# An antibody Fv against a Eubacteriales SPOR domain-containing protein

The target was a SPOR domain-containing protein from Eubacteriales, possibly a single domain of it. Its site comprised strands bearing hydrophobic and acidic side chains, together with adjoining loops.

Target sequence: MNRYFELGVYEKEKSDGTGVLGRYSSFNEAKEAINSFNKEDNQIFIIDELEEQDDNSVRQLGEWLYR

Starting Fv: VH: EVQLVESGGGLVQPGGSLRLSCAASGFPFGQGEMSWVRQAPGKGLEWVASIIAQFDDTDYADSVKGRFTISADTSKNTAYLQMNSLRAEDTAVYYCARFHLLYRSFQLWGQGTLVTVSS VL: DIQMTQSPSSLSASVGDRVTITCRASQDISSNLAWYQQKPGKAPKLLIYSISIRHSGVPSRFSGSGSGTDFTLTISSLQPEDFATYYCQQFYKGPPTFGQGTKVEIK

In silico complex, binder last:
Amino acid sequence: MNRYFELGVYEKEKSDGTGVLGRYSSFNEAKEAINSFNKEDNQIFIIDELEEQDDNSVRQLGEWLYR
Amino acid sequence: EVQLVESGGGLVQPGGSLRLSCAASGFPFGQGEMSWVRQAPGKGLEWVASIIAQFDDTDYADSVKGRFTISADTSKNTAYLQMNSLRAEDTAVYYCARFHLLYRSFQLWGQGTLVTVSS
Amino acid sequence: DIQMTQSPSSLSASVGDRVTITCRASQDISSNLAWYQQKPGKAPKLLIYSISIRHSGVPSRFSGSGSGTDFTLTISSLQPEDFATYYCQQFYKGPPTFGQGTKVEIK
Repeated sequence: MNRYFELGVYEKEKSDGTGVLGRYSSFNEAKEAINSFNKEDNQIFIIDELEEQDDNSVRQLGEWLYR
Repeated sequence: EVQLVESGGGLVQPGGSLRLSCAASGFPFGQGEMSWVRQAPGKGLEWVASIIAQFDDTDYADSVKGRFTISADTSKNTAYLQMNSLRAEDTAVYYCARFHLLYRSFQLWGQGTLVTVSS
Repeated sequence: DIQMTQSPSSLSASVGDRVTITCRASQDISSNLAWYQQKPGKAPKLLIYSISIRHSGVPSRFSGSGSGTDFTLTISSLQPEDFATYYCQQFYKGPPTFGQGTKVEIK
């Protein structure tokens, strides 16, 4: 069972500012990694908890948004 | 087991109101973006409204602004679409969908609920 | 709003055929293009996002390509379950908008 946390950033009006920033083994590592990025007022940071299944599909177990 | 189920559609006269519900199960509701997308009979898809419930951040298509209100109750894992001042052109199947913010796509859809606005 | 125009509006094909559907945006949408499949009486189903990335569970015969304003969905060997209507969708800016659809019918 391959569980990890994916950190991304979302900008509604600027799609080239939207993307995956990194992958982490724990929630706290992903959360702390937000502090290493320059936050803009129009950004939402997203942490997805993901689990890779035996058939290589990915299941979302949780999601947290930070503004 | 992951699913969205719409309800509340029906026949209504022009100027009337309906409230649609979208019940979510099998995933964390209240996080991410929920949307309503409609499809008139024999026609294509039209985005209607979206909400990020955590921030109470809503957005609406111009065709429904001032008439429709999207909301969510995270304790019930349910999103709502209040439709007022209904018009014949609002006749459609209404789908709720979960929008993935990073991939900018509608990744999970309900089966839809039909709204018919007719005299 | 960004207009999405699909071509053709419909096509007839046989099982095993290679099928190509195009989508043109009224302006550059970068990589913000998704494809959906819809069967009669059913909800749409996501096939491809970000131009070319297959959603989980989508068969490898489906592929996407393109850039800027011109995009293509390809089915390399059409199967009986692929007879459906296909929609492209952008969300670069403004409201998300969909193409008018391309109906793929059995010949």

Numbering is sequential along each chain. H: and L: mark the antibody's heavy and light chains, and unprefixed residues belong to the target. All structures and binding effects here were computed and would need experimental confirmation. Each variant was built on the best design so far, the incumbent.

## The heavy-chain loops and CDR-L3

The first variant was H:D57Y/H:L102M. H:Asp57 in CDR-H2 had formed a salt bridge with Arg67, while H:Leu102 in CDR-H3 lay against Gly8, Val9 and Ile46. In the prediction, the pair appeared to compromise binding. Tyrosine contacted Ile44 and hydrogen-bonded to Arg67, and methionine kept Gly8 and Ile46, but neighbouring H:Leu101 left Ile46. Either the lost charge pair or looser packing could have been responsible.

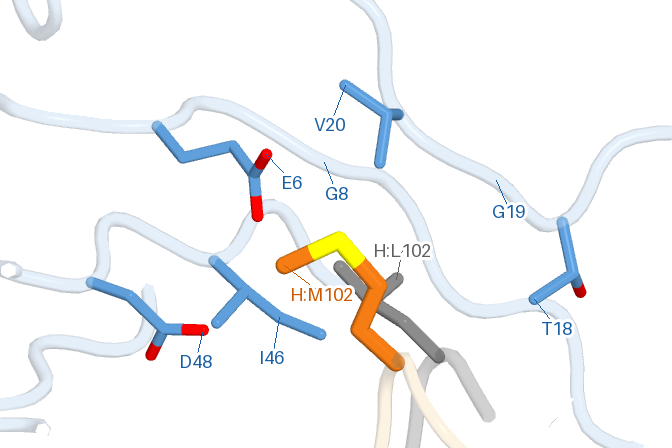
H:L102M near Gly8 and Ile46, with the old side chain gray, the new one orange and target residues blue. Only one of the repeated predictions is pictured each time, with dashes for its possible hydrogen bonds; the text counts only contacts that most of the models share.

H:F55I/L:G94S changed a CDR-H2 ring resting on Ile44, Leu65 and Arg67, and a CDR-L3 glycine with no stable contact. When evaluated, it hurt predicted binding. Isoleucine missed Leu65, serine only grazed Lys12 and Glu13, and H:Asp57 switched from Arg67 to Lys12. The smaller side chain at H:55 may have left hydrophobic surface uncovered.

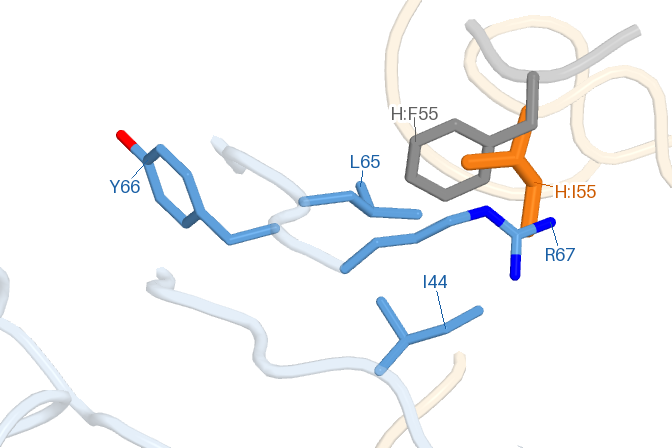
H:F55I beside Ile44, Leu65 and Arg67.

H:L102F/H:Y103Q replaced the leucine over Gly8, Val9 and Ile46 and the adjacent tyrosine, which hydrogen-bonded to Glu6. This sequence was predicted to bind far more loosely. Phenylalanine lay on Thr18, Gly19 and Val20 instead, and glutamine found no lasting partner. The ring probably did not fit the leucine's niche, and the shorter glutamine may have fallen short of Glu6.

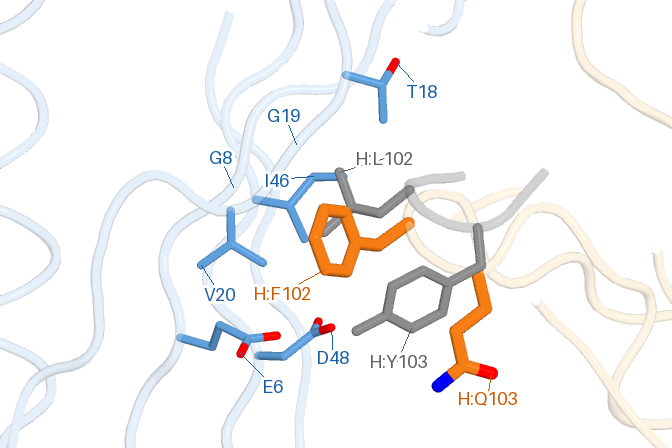
H:L102F/H:Y103Q with Glu6, Gly8, Thr18, Val20 and Ile46.

In H:I52W/L:Y92S, the original CDR-H2 isoleucine had skimmed Ile44 and Leu65, and the CDR-L3 tyrosine had leaned on Ser15. Placed in the incumbent, the pair seemed strongly unfavorable to modelled binding. Serine added a hydrogen bond to Ser15, but tryptophan only brushed Leu65, and H:Gln54 stopped packing there. The indole may have crowded its neighbours without burying much of the target.

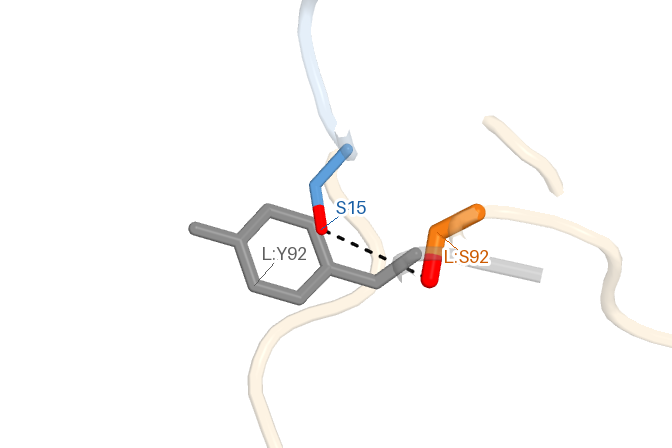
L:Y92S next to Ser15.

H:D59S/H:L101V altered a CDR-H2 aspartate paired with Lys12 and a CDR-H3 leucine seated among Tyr10, Ile46 and Leu65. By the calculation, it appeared to compromise binding severely. Serine made no persistent contact, and valine kept Tyr10 and Ile46 but not Leu65. Both the missing salt bridge and the shorter hydrophobic reach were plausible costs.

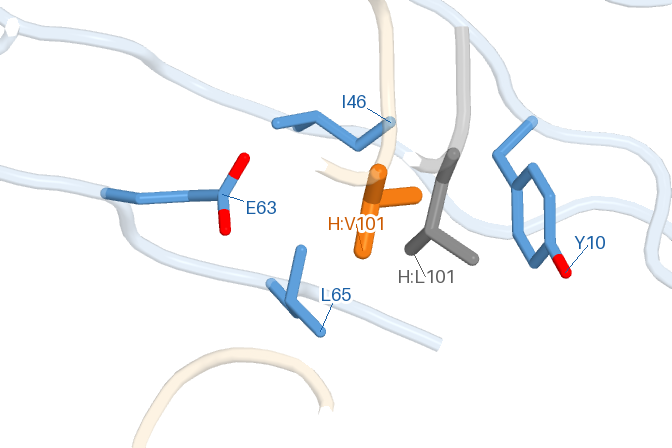
H:L101V among Tyr10, Ile46 and Leu65.

## The rim at Glu63, Ser15 and Lys12

H:G32K/L:N32H changed the first CDR of each chain, where the glycine backbone had hydrogen-bonded to Glu63 and the asparagine to Ser15. On evaluation, the pair hurt computed binding. Lysine formed a salt bridge with Glu63 and histidine rested on Ser15, but both original hydrogen bonds disappeared. A flexible lysine's charge pair may not have repaid those losses.

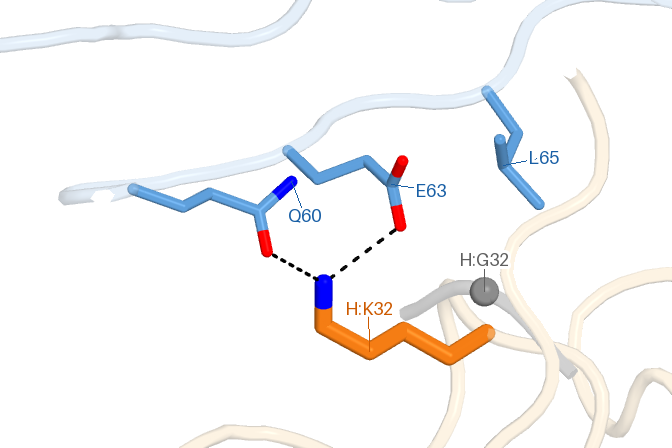
H:G32K near Gln60, Glu63 and Leu65.

H:I52S/L:G94F revisited the isoleucine at the edge of Ile44 and Leu65 and the unengaged CDR-L3 glycine. The variant bound more loosely in the model, leaving the starting design as incumbent. Phenylalanine met Lys12, serine held no contact, and H:Leu102 slipped from Val9. Since variants with larger and smaller residues at H:52 both suffered, isoleucine may have supported the loops, although the partner mutations confounded that reading.

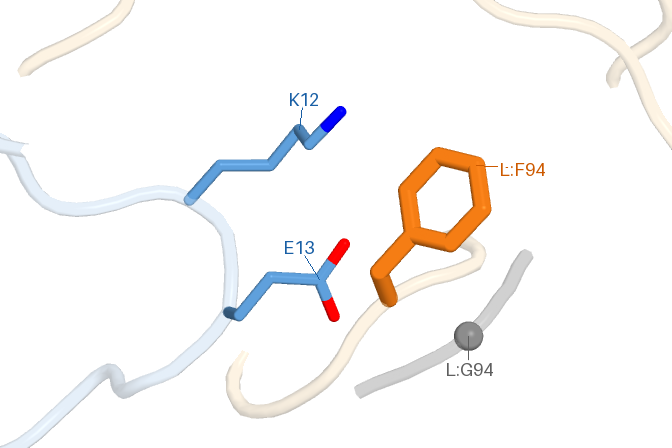
L:G94F beside Lys12 and Glu13.

## Around Asp48, Gln60 and Glu63

H:H100N/L:H55Q exchanged a CDR-H3 histidine hydrogen-bonded to Asp48 and a CDR-L2 histidine without a regular partner. The pair seemed favorable to predicted binding and became the incumbent. The pose shifted: H:Asn100 bridged Asp48 and Glu63, the H:Leu101 backbone bonded to Glu63, and H:Ile52 settled on Leu65. H:Leu102 traded Gly8 and Val9 for Asp48, while L:Gln55 lightly touched Ser57 and Val58. The compact amide may have seated CDR-H3 better between the carboxylates, though neither mutation was tested alone.

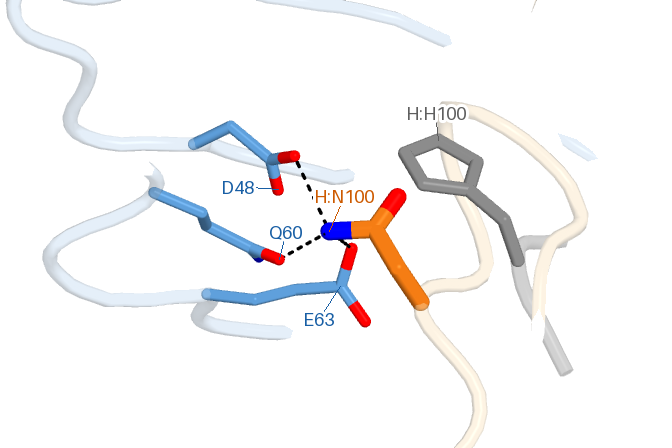
H:H100N with Asp48, Gln60 and Glu63.

On this background, H:Q107N/L:F91H shortened a CDR-H3 glutamine lying against Gln60 and replaced a CDR-L3 phenylalanine that grazed Tyr10. It appeared neutral in the prediction and was not kept. Asparagine added a hydrogen bond to Gln60 and histidine remained marginal, while H:Phe55 lost Tyr66 and H:Leu101 lost Ile46. Gains and losses perhaps cancelled.

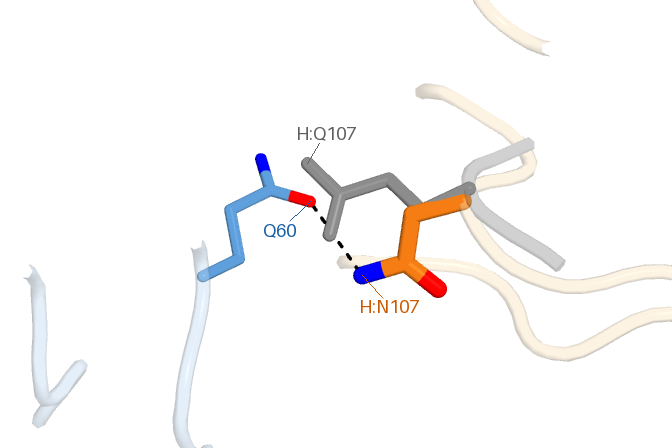
H:Q107N beside Gln60.

## The hydrophobic face around Tyr10, Ile46 and Leu65

Next came H:L102Y/L:R54A. In the incumbent, H:Leu102 touched Ile46 and Asp48, its backbone bonded to Glu63. L:Arg54 in CDR-L2 lay along Ser57 and hydrogen-bonded to the backbones of Asp55 and Val58. The combination hurt predicted binding badly. Alanine disengaged, and tyrosine moved to Thr18, Gly19 and Val20, as phenylalanine had. That repetition suggested aromatic rings did not fit the leucine's site, although the CDR-L2 losses could have mattered as much.

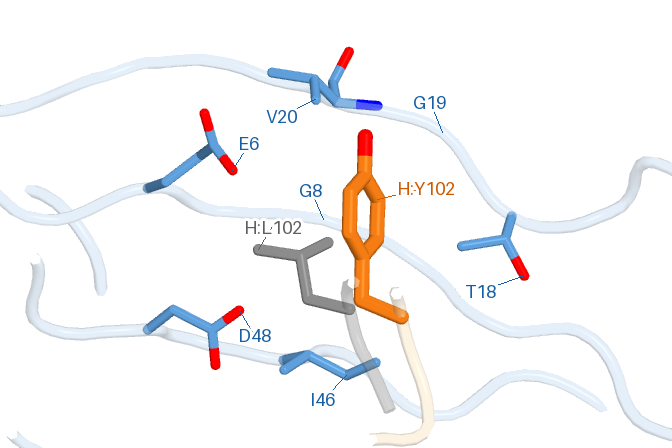
H:L102Y with Thr18, Gly19, Val20 and Ile46.

H:L101N/H:R104W replaced the leucine contacting Tyr10, Ile46 and Leu65 and a CDR-H3 arginine lying on Tyr10. This sequence was expected to bind more loosely. Asparagine gave up Tyr10 while hydrogen-bonding to Thr18 and Glu63, tryptophan spread over Tyr10, Gly17 and Thr18, and H:Leu102 lost Ile46. Burying an amide among hydrophobic residues may have cost more than the new bonds returned.

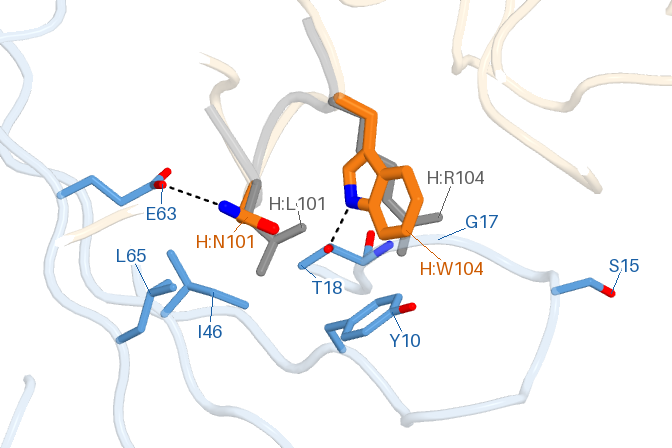
H:L101N/H:R104W with Tyr10, Thr18, Ile46, Glu63 and Leu65.

H:F55P/H:R104Y changed that same arginine on Tyr10 and the phenylalanine now spanning Ile44, Leu65, Tyr66 and Arg67. In the incumbent, this seemed highly unfavorable to computed binding. Tyrosine contacted Tyr10 and Lys14, but proline retained only Arg67, and H:Gln54 lost its bond to the Leu65 backbone. As with isoleucine, reduced hydrophobic coverage was a likely cost, and proline may also have distorted CDR-H2.

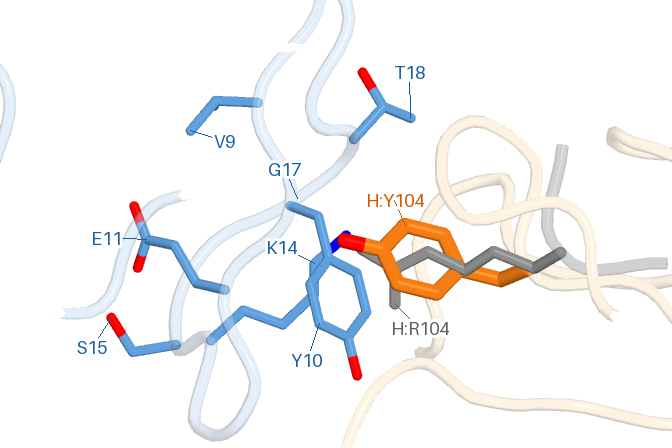
H:R104Y near Tyr10 and Lys14.

## CDR-H3 and the CDR-L2 flank

H:Y103H/L:R54N replaced the tyrosine that bonded to Glu6 and touched Leu50, and the arginine running along Asp55, Ser57 and Val58. As modelled, the pair appeared to compromise binding. Neither new residue held the target, the pose shifted, and H:Asn100 lost its bonds to Asp48 and Glu63. The longer original side chains may have steadied the docking orientation.

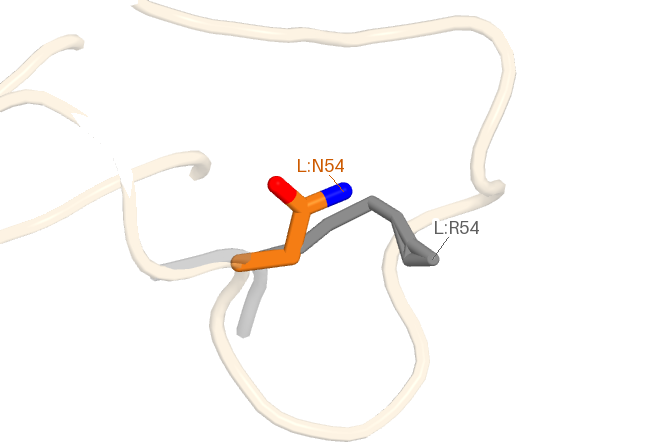
L:R54N, with the old binder overlaid on the new pose and no target residue near enough to draw.

H:N100R/L:I51V changed the asparagine bridging Asp48 and Glu63 and a CDR-L2 isoleucine with no sustained contact. It neither helped nor hurt predicted binding, so the incumbent stayed. In a shifted pose, arginine formed a salt bridge with Asp48 and H:Arg98 with Glu63, while valine remained unengaged. These charge pairs may have offset the lost hydrogen bonds, including that from the H:Leu101 backbone to Glu63.

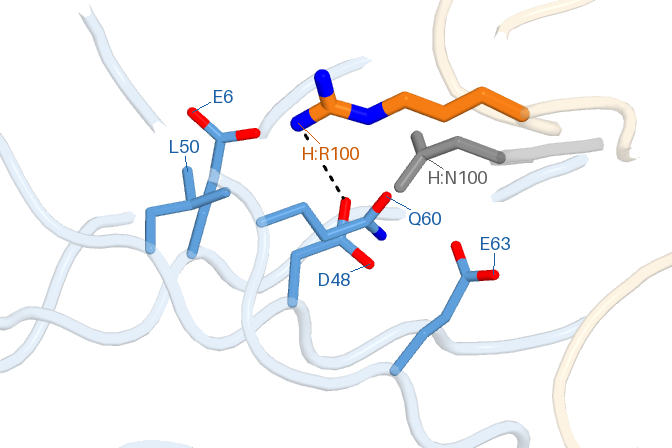
H:N100R with Asp48, Gln60 and Glu63.

H:F99L/L:Y49I replaced a CDR-H3 phenylalanine that scarcely reached Glu63 and a framework tyrosine that brushed Val58. The sequence was predicted to bind more tightly and became the incumbent. Leucine still only grazed Glu63, and isoleucine made no stable contact, so direct contacts did not explain the gain.

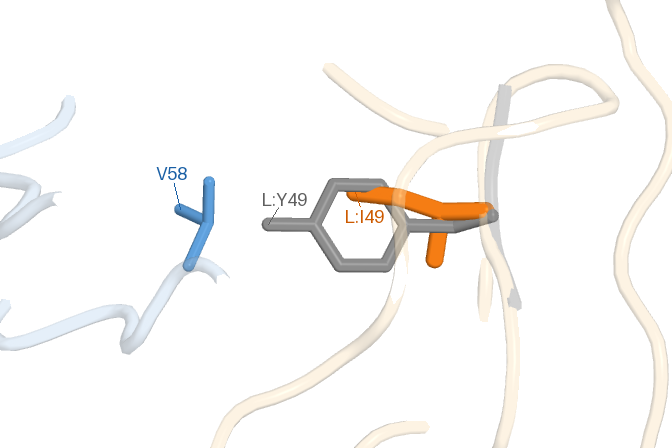
L:Y49I near Val58.

## The assembled interface

The best design overall carried H:F99L/H:H100N/L:Y49I/L:H55Q. It was predicted to bind far better than the start, with a confidently modelled interface.

Final Fv: VH: EVQLVESGGGLVQPGGSLRLSCAASGFPFGQGEMSWVRQAPGKGLEWVASIIAQFDDTDYADSVKGRFTISADTSKNTAYLQMNSLRAEDTAVYYCARLNLLYRSFQLWGQGTLVTVSS VL: DIQMTQSPSSLSASVGDRVTITCRASQDISSNLAWYQQKPGKAPKLLIISISIRQSGVPSRFSGSGSGTDFTLTISSLQPEDFATYYCQQFYKGPPTFGQGTKVEIK

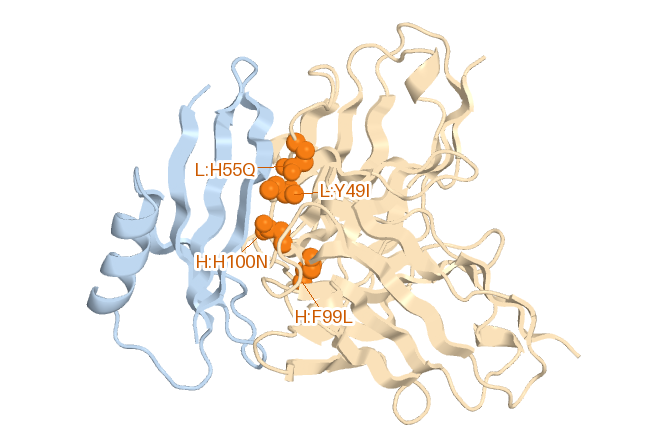
The final complex, with the target pale blue, the binder pale orange and side chains differing from the start as orange spheres.

Because mutations came in pairs, preferences at single positions remained inferences. The predictions favored a hydrophobic centre: H:Leu101 on Tyr10, Ile46 and Leu65, H:Leu102 on Gly8, Val20 and Ile46, and the H:Phe55 ring across Ile44 and Leu65 to Arg67. Beside it they favored a hydrogen-bond donor at H:100, where asparagine finally linked Asp48, Gln60 and Glu63, and an arginine variant did about as well. At the edges, they favored keeping H:Tyr103 on Glu6, L:Arg54 along Asp55 to Val58, L:Tyr92 on Ser15 and H:Asp59 near Lys12, with aliphatic residues at H:99 and L:49.

They disfavored variants with aromatic rings at H:102, shorter or polar residues at H:101, no ring at H:55, or shorter side chains at H:103 and L:54. New polar contacts generally did not improve predicted binding when hydrophobic packing on Ile46 or Leu65 was lost.